The target is a stress-response A/B barrel domain-containing protein from Mycobacteriaceae.

Target sequence: MPFTHIVMFKWKDESFAGQPVADALQAVVATVDGVQSYVCGPDINFSPGSVDFAVVGTFDDRDSFVAYRDHPEHQRIINEMIVPNLDTRTVAQLES

Starting nanobody, numbered sequentially along the chain: EVQLVESGGGLVQAGGSLRLSCVASGIIFPDQYNAWYRQPPGNERDWVATITPTGPLEADSVKGRFTVSRDNAKNTLYLQMNSLEPEDTATYYCWDLEHVIWGQGTLVTVSS

Here is the predicted structure of the unmutated complex.
Amino acid sequence: MPFTHIVMFKWKDESFAGQPVADALQAVVATVDGVQSYVCGPDINFSPGSVDFAVVGTFDDRDSFVAYRDHPEHQRIINEMIVPNLDTRTVAQLES
Amino acid sequence: EVQLVESGGGLVQAGGSLRLSCVASGIIFPDQYNAWYRQPPGNERDWVATITPTGPLEADSVKGRFTVSRDNAKNTLYLQMNSLEPEDTATYYCWDLEHVIWGQGTLVTVSS
């Protein structure tokens, strides 16, 4: 059953550049099996009340998502790039 | 109220060991992703180690010397620090990803 993971961030400092985070995440995704689609990046601020950064990834199943989630390079991005700049984190996960 | 409280810091000689504890209150601490960060005097907060479902992950600077672990029954995250060096002097912070919260910190001073 395809597993869709959605996460949104707001940064402590709105001037923080999210594109390096997006580039790093895409590089990890390129090495992981079971990714059906993966879109991430700085929010384009098109609508009022939007966040600063979003990820939408669809995986073949829960196990494929877990392999991505626990990938050492994904964890390094979280620990070194995201967490130091993070104000809020909101998560939604769906199966279809 | 959700809180993370670190303890176990102190003054230790180079080559020595310390074990830090982080106790969560106001939440169940079964989060699979809990981490230690440190802030050396006059510097930014650096990642130290994270406990994950597949085991610990450590920053290169502490690999082989520090071990992160968690006791879910005690709602406590640990950092075992061995072979301490003066460069390890910092305030150590506990972090919980799911609740996006920091502890208040515990000071470790490593003297030569």

All structures and effects on binding below are computational predictions, not measurements.

The first step mutates the nanobody with Tyr33→Lys in CDR1 and Leu97→Glu in CDR3. Tyr33 hydrogen-bonds to the target's Arg69 and Asp70 and rests against its Gln75, while Leu97 lies against target Arg89. The computed call: worse. Glu97 forms a salt bridge with Arg89, but Lys33 only grazes the target, and binder Trp95 loses contact with target Leu86. The new charge pair apparently cannot repay these losses, so the starting sequence remains the working design.

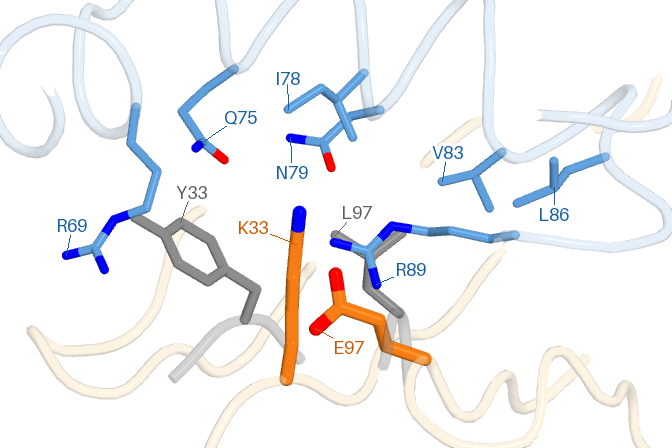
Tyr33→Lys and Leu97→Glu near target Arg69, Gln75 and Arg89, with old side chains gray, new ones orange and target residues blue. In every panel, a dashed line is a polar contact in that particular model; the discussion ignores those that don't recur across predictions.

Next, Thr52→Asp changes a CDR2 residue that brushes target Gln75, and Leu97→Phe enlarges the side chain against target Arg89. Relative to the working design, the pair seems to strongly disfavor complex formation. The variant cannot be placed reliably on the target, so there are no contacts to explain the result.

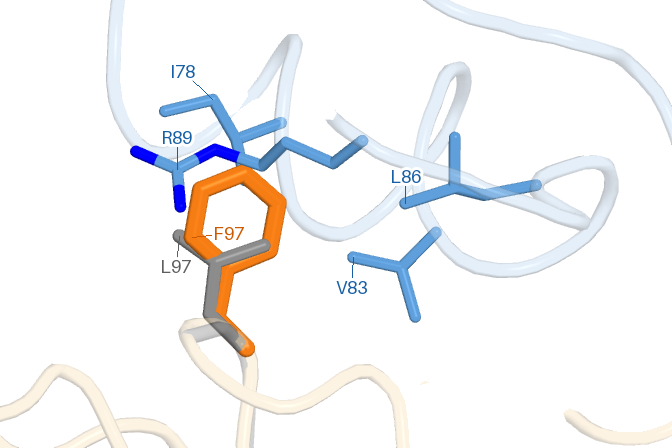
Leu97→Phe with target Ile78, Val83, Leu86 and Arg89.

Tyr33→Asp removes the ring beside target Arg69, Asp70 and Gln75, while Gly55→Val adds a side chain at a CDR2 position with no lasting contact. The variant shows improved predicted binding. Asp33 hydrogen-bonds to Gln75, and Val55 settles against Asp70. Binder Thr52 and Thr54 also gain hydrogen bonds to Asp70, and binder Pro53 meets Arg69. A smaller residue 33 may let CDR2 close onto this helical surface, although either mutation could be responsible. Both enter the working design.

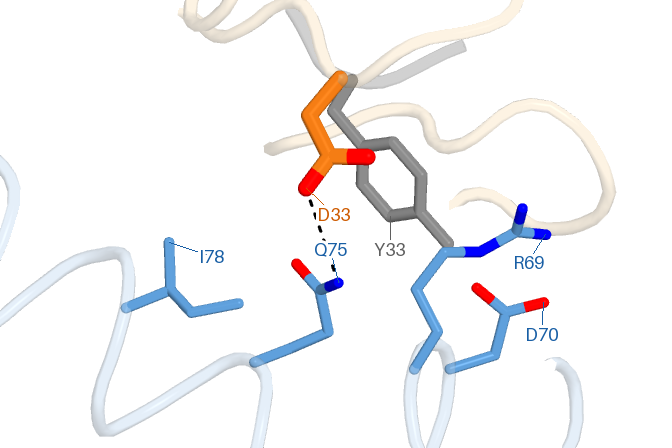
Tyr33→Asp with target Arg69, Asp70, Gln75 and Ile78.

Thr52→Arg replaces a threonine that now hydrogen-bonds to target Asp70 and touches Gln75. It comes with Leu97→Asp, opposite target Arg89. The predicted call: far worse. Arg52 forms a salt bridge with Asp70, and Asp97 another with Arg89. However, Arg52 also approaches the like-charged target Arg69, and binder Asp33, Pro53 and Thr54 all lose contacts. A long cation probably fits poorly where the target sets opposite charges side by side.

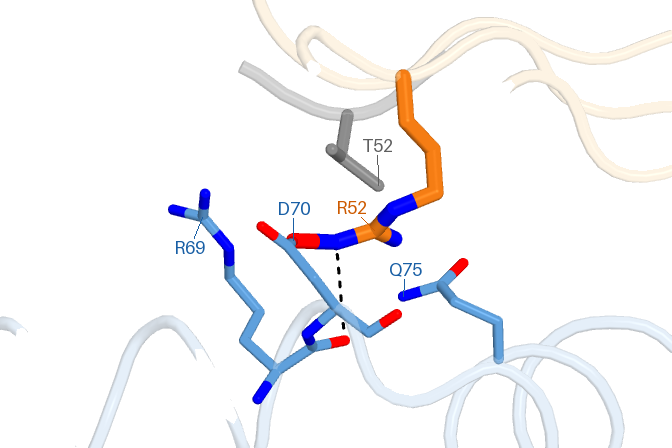
Thr52→Arg with target Arg69, Asp70 and Gln75.

The next step combines Pro53→Lys, Thr54→His and Leu97→Phe. Pro53 rests on target Arg69, Thr54 hydrogen-bonds to Arg69 and Asp70, and Leu97 meets Arg89. Against the working design, these mutations are predicted to weaken the complex greatly. Phe97 spreads across the target's Ile78, Val83, Leu86 and Arg89, but Lys53 and His54 find no stable partner, and binder Thr52 and Val55 lose contacts with Asp70. Extra hydrophobic contact in CDR3 seems a poor exchange for the hold of CDR2.

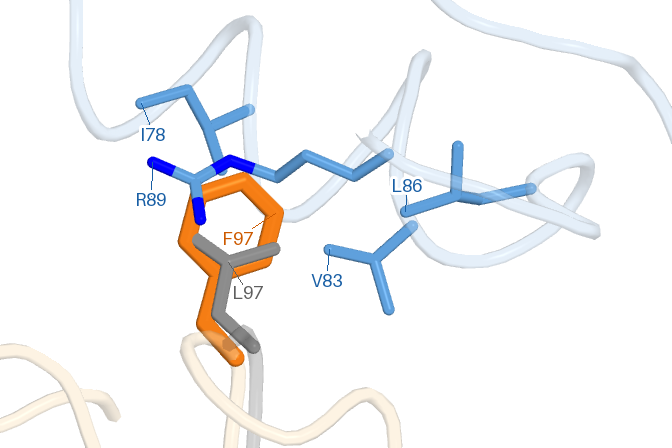
Leu97→Phe beside target Ile78, Val83, Leu86 and Arg89.

Thr50→Ser trims a CDR2 hydrogen-bond partner of target Asn79, while Leu97→Arg and Val100→Trp replace the CDR3 residues against target Arg89 and Leu86. The variant shows sharply reduced binding in the model. Ser50 keeps its bond and Trp100 covers Val83, Leu86 and Arg89, but the nanobody shifts, with Arg97 reaching the target's His74 and Arg69 backbone. Binder Thr52, Pro53 and Thr54 lose contacts, suggesting that the larger CDR3 side chains are accommodated at CDR2's expense.

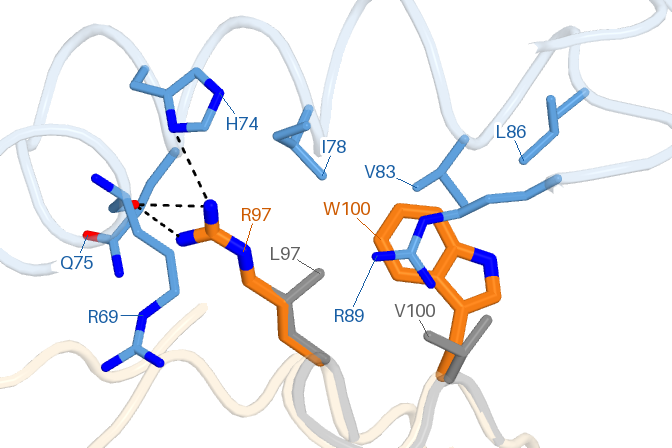
Val100→Trp and Leu97→Arg near target Arg69, His74, Leu86 and Arg89, with the old binder overlaid on the new pose.

Thr52→Pro removes the hydroxyl bonded to target Asp70. Alongside it, Leu57→Tyr alters a CDR2 contact with target Gln75, and Leu97→His the contact with Arg89. The computed call: far worse. Tyr57 hydrogen-bonds to the Asp70 backbone and His97 to Arg89, but Pro52 hardly reaches the target, and binder Asp33, Tyr37 and Val55 lose contacts. Proline cannot donate a hydrogen bond and may also distort the loop.

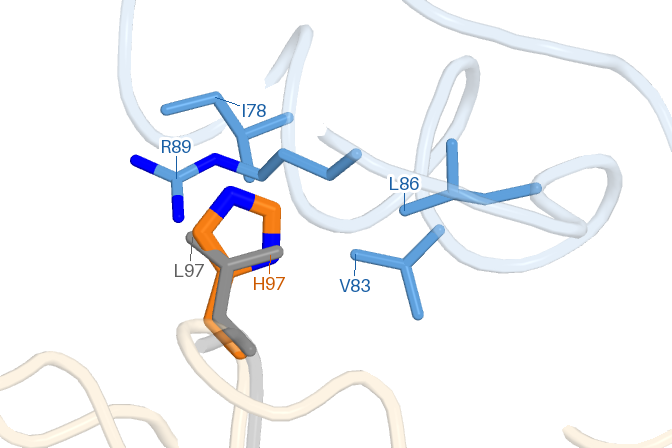
Leu97→His with target Ile78, Val83, Leu86 and Arg89.

Gln32→Lys changes a CDR1 residue that skims target Arg89, and Val100→Phe enlarges the contact with target Leu86. Compared with the working design, the pair is expected to strongly disfavor binding. Lys32 has no persistent partner, while Phe100 touches both Leu86 and Arg89. Binder Thr52 loses its bond to target Asp70, and binder Asp33 ends up near that same negative charge. As with tryptophan, a ring at position 100 may unsettle the far side of the interface.

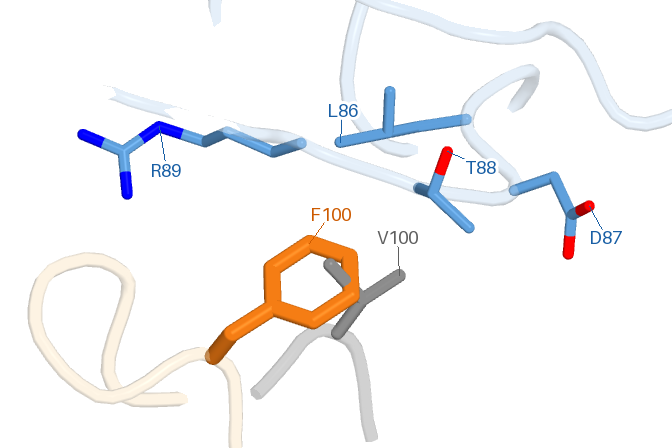
Val100→Phe with target Leu86, Asp87, Thr88 and Arg89.

Asp31→Gly removes a CDR1 side chain that makes no regular contact, and Leu57→Val shortens the one against target Gln75. The variant shows stronger predicted binding. Gly31 stays clear of the target, Val57 keeps the Gln75 contact, and binder Thr50 now nestles against target Asn79. The compact valine may allow a closer fit, or glycine may relax CDR1. Both mutations are carried forward.

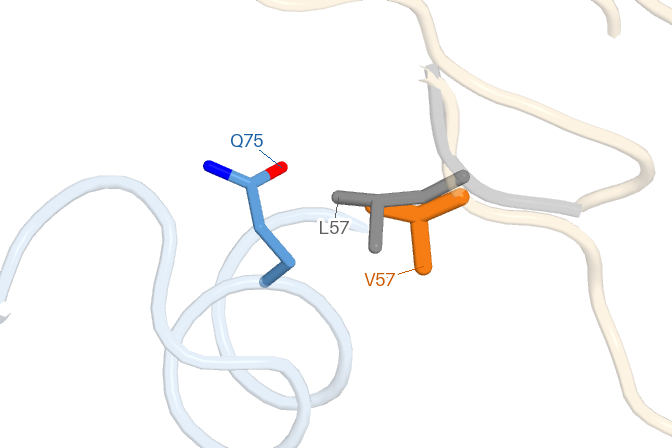
Leu57→Val with target Gln75.

Ile28→Ser and Pro30→Glu alter CDR1 residues that do not engage the target. The predicted call: about the same. Neither new residue makes contact, which is consistent with tolerant positions outside the interface, although binder Asp33 loses its hydrogen bond to target Gln75. The working design is unchanged.

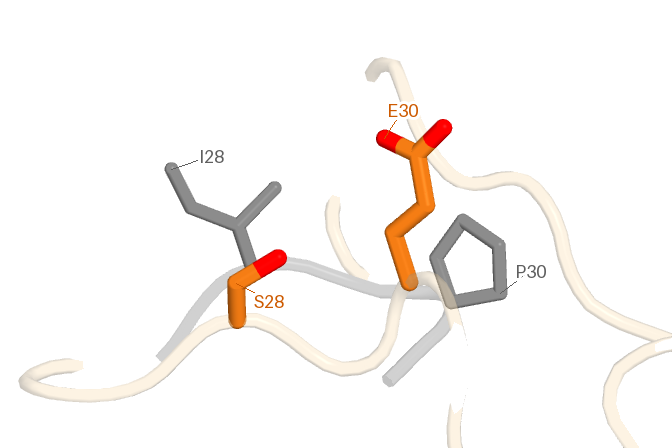
Ile28→Ser and Pro30→Glu, with no target residue near enough to draw.

Pro30→Glu is then tried with Asp33→Gln and, in CDR3, His99→Glu. Of the old residues, only Asp33 holds the target, through Gln75. Relative to the working design, the combination seems to favor complex formation in the model. Gln33 keeps that hydrogen bond, and neither glutamate makes contact, so the contacts do not explain the gain. A neutral amide may sit more comfortably than a carboxylate near target Asp70. All three mutations join the working design.

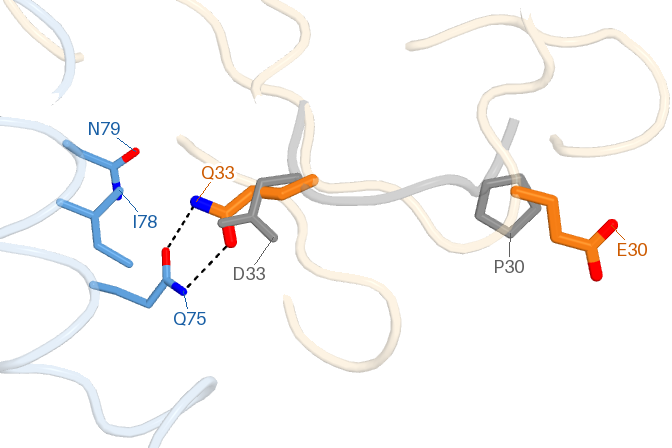
Asp33→Gln and Pro30→Glu, with target Gln75, Ile78 and Asn79.

Gln33→Arg replaces the partner of target Gln75, and Trp95→Tyr shrinks the CDR3 ring lying over target Val83 and Leu86. The variant shows much weaker predicted binding. Arg33 gives up the hydrogen bond and lies near the like-charged target Arg89, Tyr95 keeps only Val83, and binder Thr52 loses its hold on Asp70 and Gln75. Charge repulsion and reduced hydrophobic cover probably both contribute.

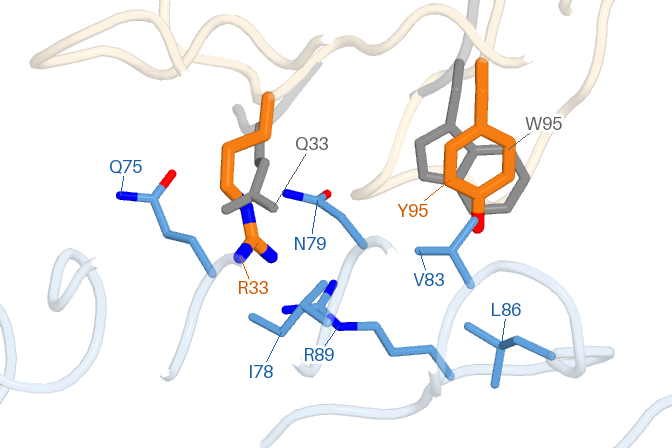
Gln33→Arg and Trp95→Tyr with target Gln75, Val83, Leu86 and Arg89.

Gln33→Asp, Pro53→Trp and Trp95→Asn change, respectively, the contacts with target Gln75, with Arg69, and with Val83 and Leu86. The computed call: far worse. Asp33 retains the Gln75 bond and forms a salt bridge with Arg69, while Trp53 lies against Arg69 and target Val66. However, Asn95 scarcely meets Val83, and binder Thr54 loses its bond to Arg69. Since aspartate served earlier at position 33, the likelier causes are the uncovered hydrophobic patch and the added bulk in CDR2.

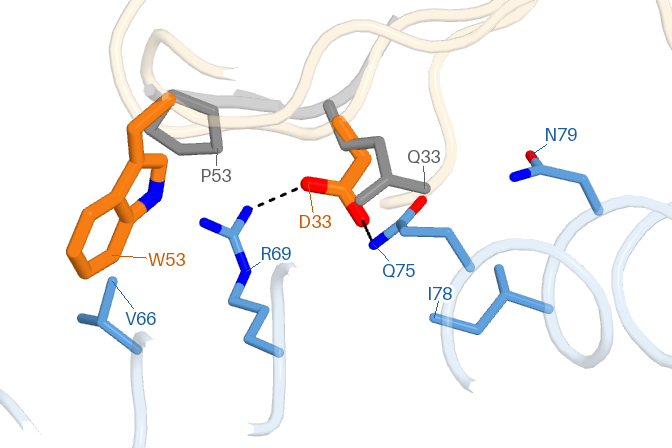
Gln33→Asp and Pro53→Trp with target Val66, Arg69 and Gln75.

Thr50→Ala and Thr54→Ser alter the hydrogen-bond partners of target Asn79 and Arg69, while Val100→Leu lengthens the contact with Leu86. Measured against the working design's prediction, the set seems to disfavor binding. Leu100 extends to target Thr88 and Arg89, and binder Tyr37, Trp47 and Val57 gain contacts, but Ala50 and Ser54 only brush the surface. The lost threonine bonds plausibly outweigh these gains, and serine's hydroxyl alone does not preserve the one at position 54.

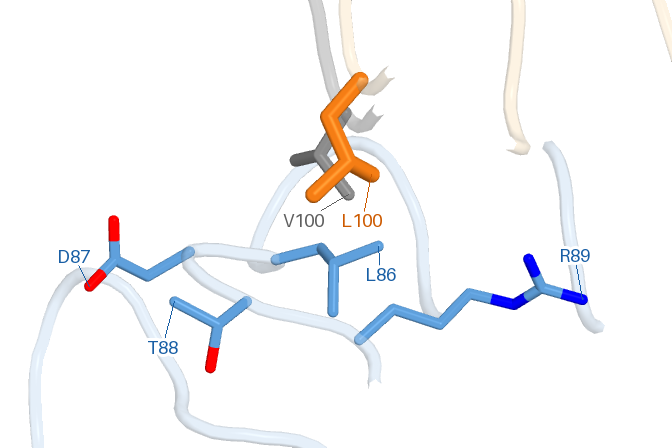
Val100→Leu with target Leu86, Asp87, Thr88 and Arg89.

Pro53→Trp is next paired with Val57→Thr, changing the CDR2 residues against target Arg69 and Gln75. The variant shows greatly reduced predicted binding. Trp53 makes only glancing contact, Thr57 leaves the target, and binder Thr52 and Thr54 lose contacts too. The loop may depend on proline for its shape and on a nonpolar residue 57 for its seating.

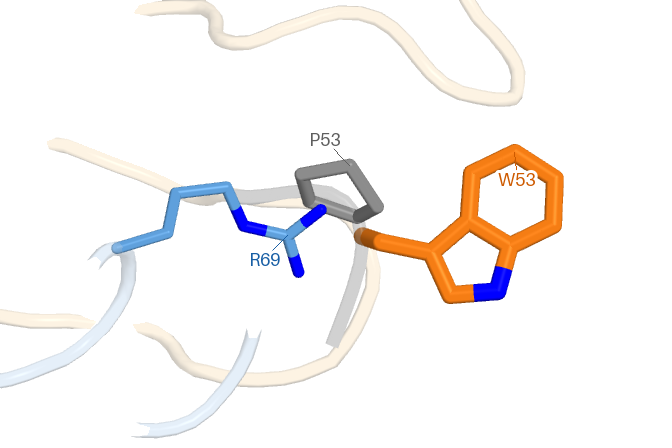
Pro53→Trp with target Arg69.

Thr50→Val removes the hydroxyl bonded to target Asn79, while Val57→Thr and Leu97→Thr add hydroxyls to the positions against Gln75 and Arg89. The predicted call: far worse. No dependable binding arrangement emerges. Polarity may matter as much as size at these positions, but there are no contacts to confirm it.

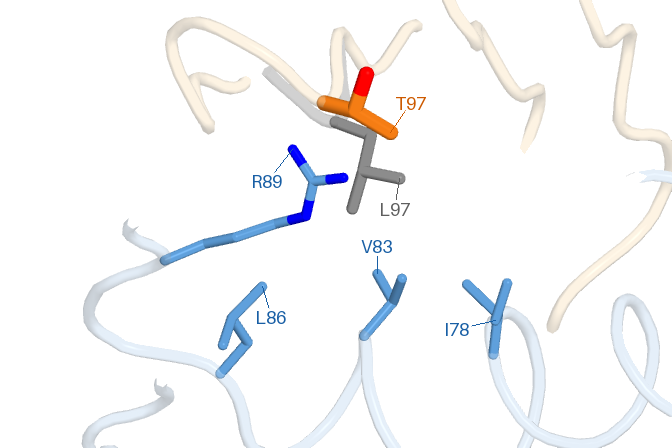
Leu97→Thr near target Ile78, Val83, Leu86 and Arg89, with the variant overlaid on the earlier design's pose.

Ala35→Val enlarges a CDR1 residue that lightly touches target Asn79, and Val55→Ser replaces the side chain resting on target Asp70. Relative to the working design, the pair is predicted to strongly disfavor complex formation. The complex is again too uncertain to interpret, leaving crowding at position 35 and lost contact at position 55 as conjectures.

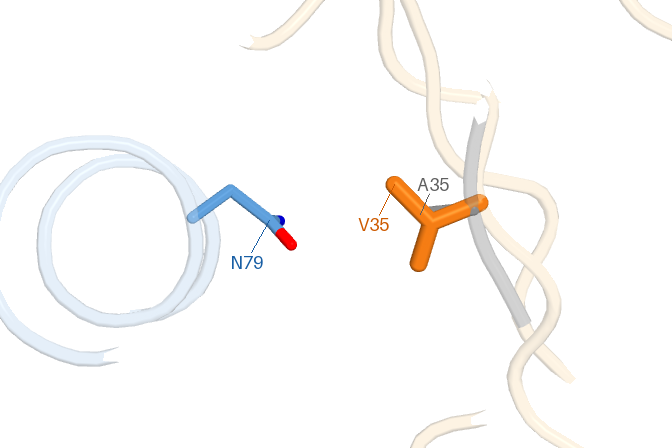
Ala35→Val with target Asn79.

The best design is therefore the working design, carrying Pro30→Glu, Asp31→Gly, Tyr33→Gln, Gly55→Val, Leu57→Val and His99→Glu. It is predicted to bind far better than the starting nanobody, with a confidently modelled interface.

Final sequence: EVQLVESGGGLVQAGGSLRLSCVASGIIFEGQQNAWYRQPPGNERDWVATITPTVPVEADSVKGRFTVSRDNAKNTLYLQMNSLEPEDTATYYCWDLEEVIWGQGTLVTVSS

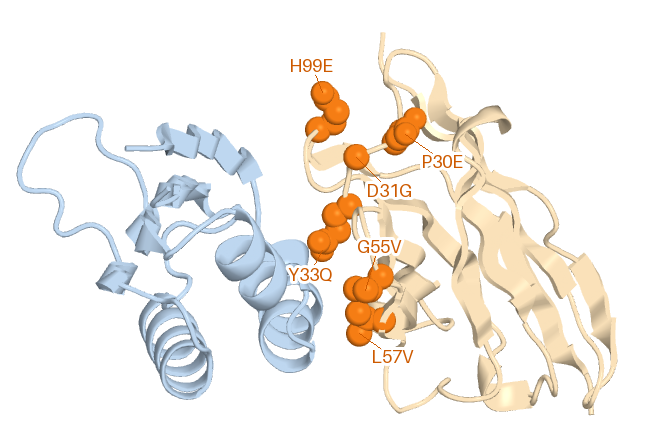
The final complex, with the target pale blue, the binder pale orange and side chains that differ from the start shown as orange spheres.

On the target's helical surface, the predictions favor compact binder residues that fit closely. Thr50, Thr52 and Thr54 hydrogen-bond to target Asn79, Asp70 and Arg69, respectively, while the small nonpolar Pro53, Val55 and Val57 lie against Arg69, Asp70 and Gln75. Binder position 33 does best with a modest hydrogen-bonding side chain, such as glutamine, for target Gln75.

The rest of the site favors aromatic and aliphatic cover. Framework Tyr37 bonds to the target's Asn79 backbone, Trp47 rests against Asn79 and Glu80, and Trp102 meets Val83. In CDR3, Trp95 spans target Val83 and Leu86, Val100 adjoins Leu86, and Leu97 lies along Arg89.

The predictions argue against positive charge at binder positions 33 and 52, bulk at 53 and 100, a smaller residue at 95, and replacing Leu97. Because mutations were always made in groups, each preference is an inference. The recurring pattern is that a new salt bridge or larger contact is not favored when it comes with the loss of CDR2's hold on target Arg69 and Asp70.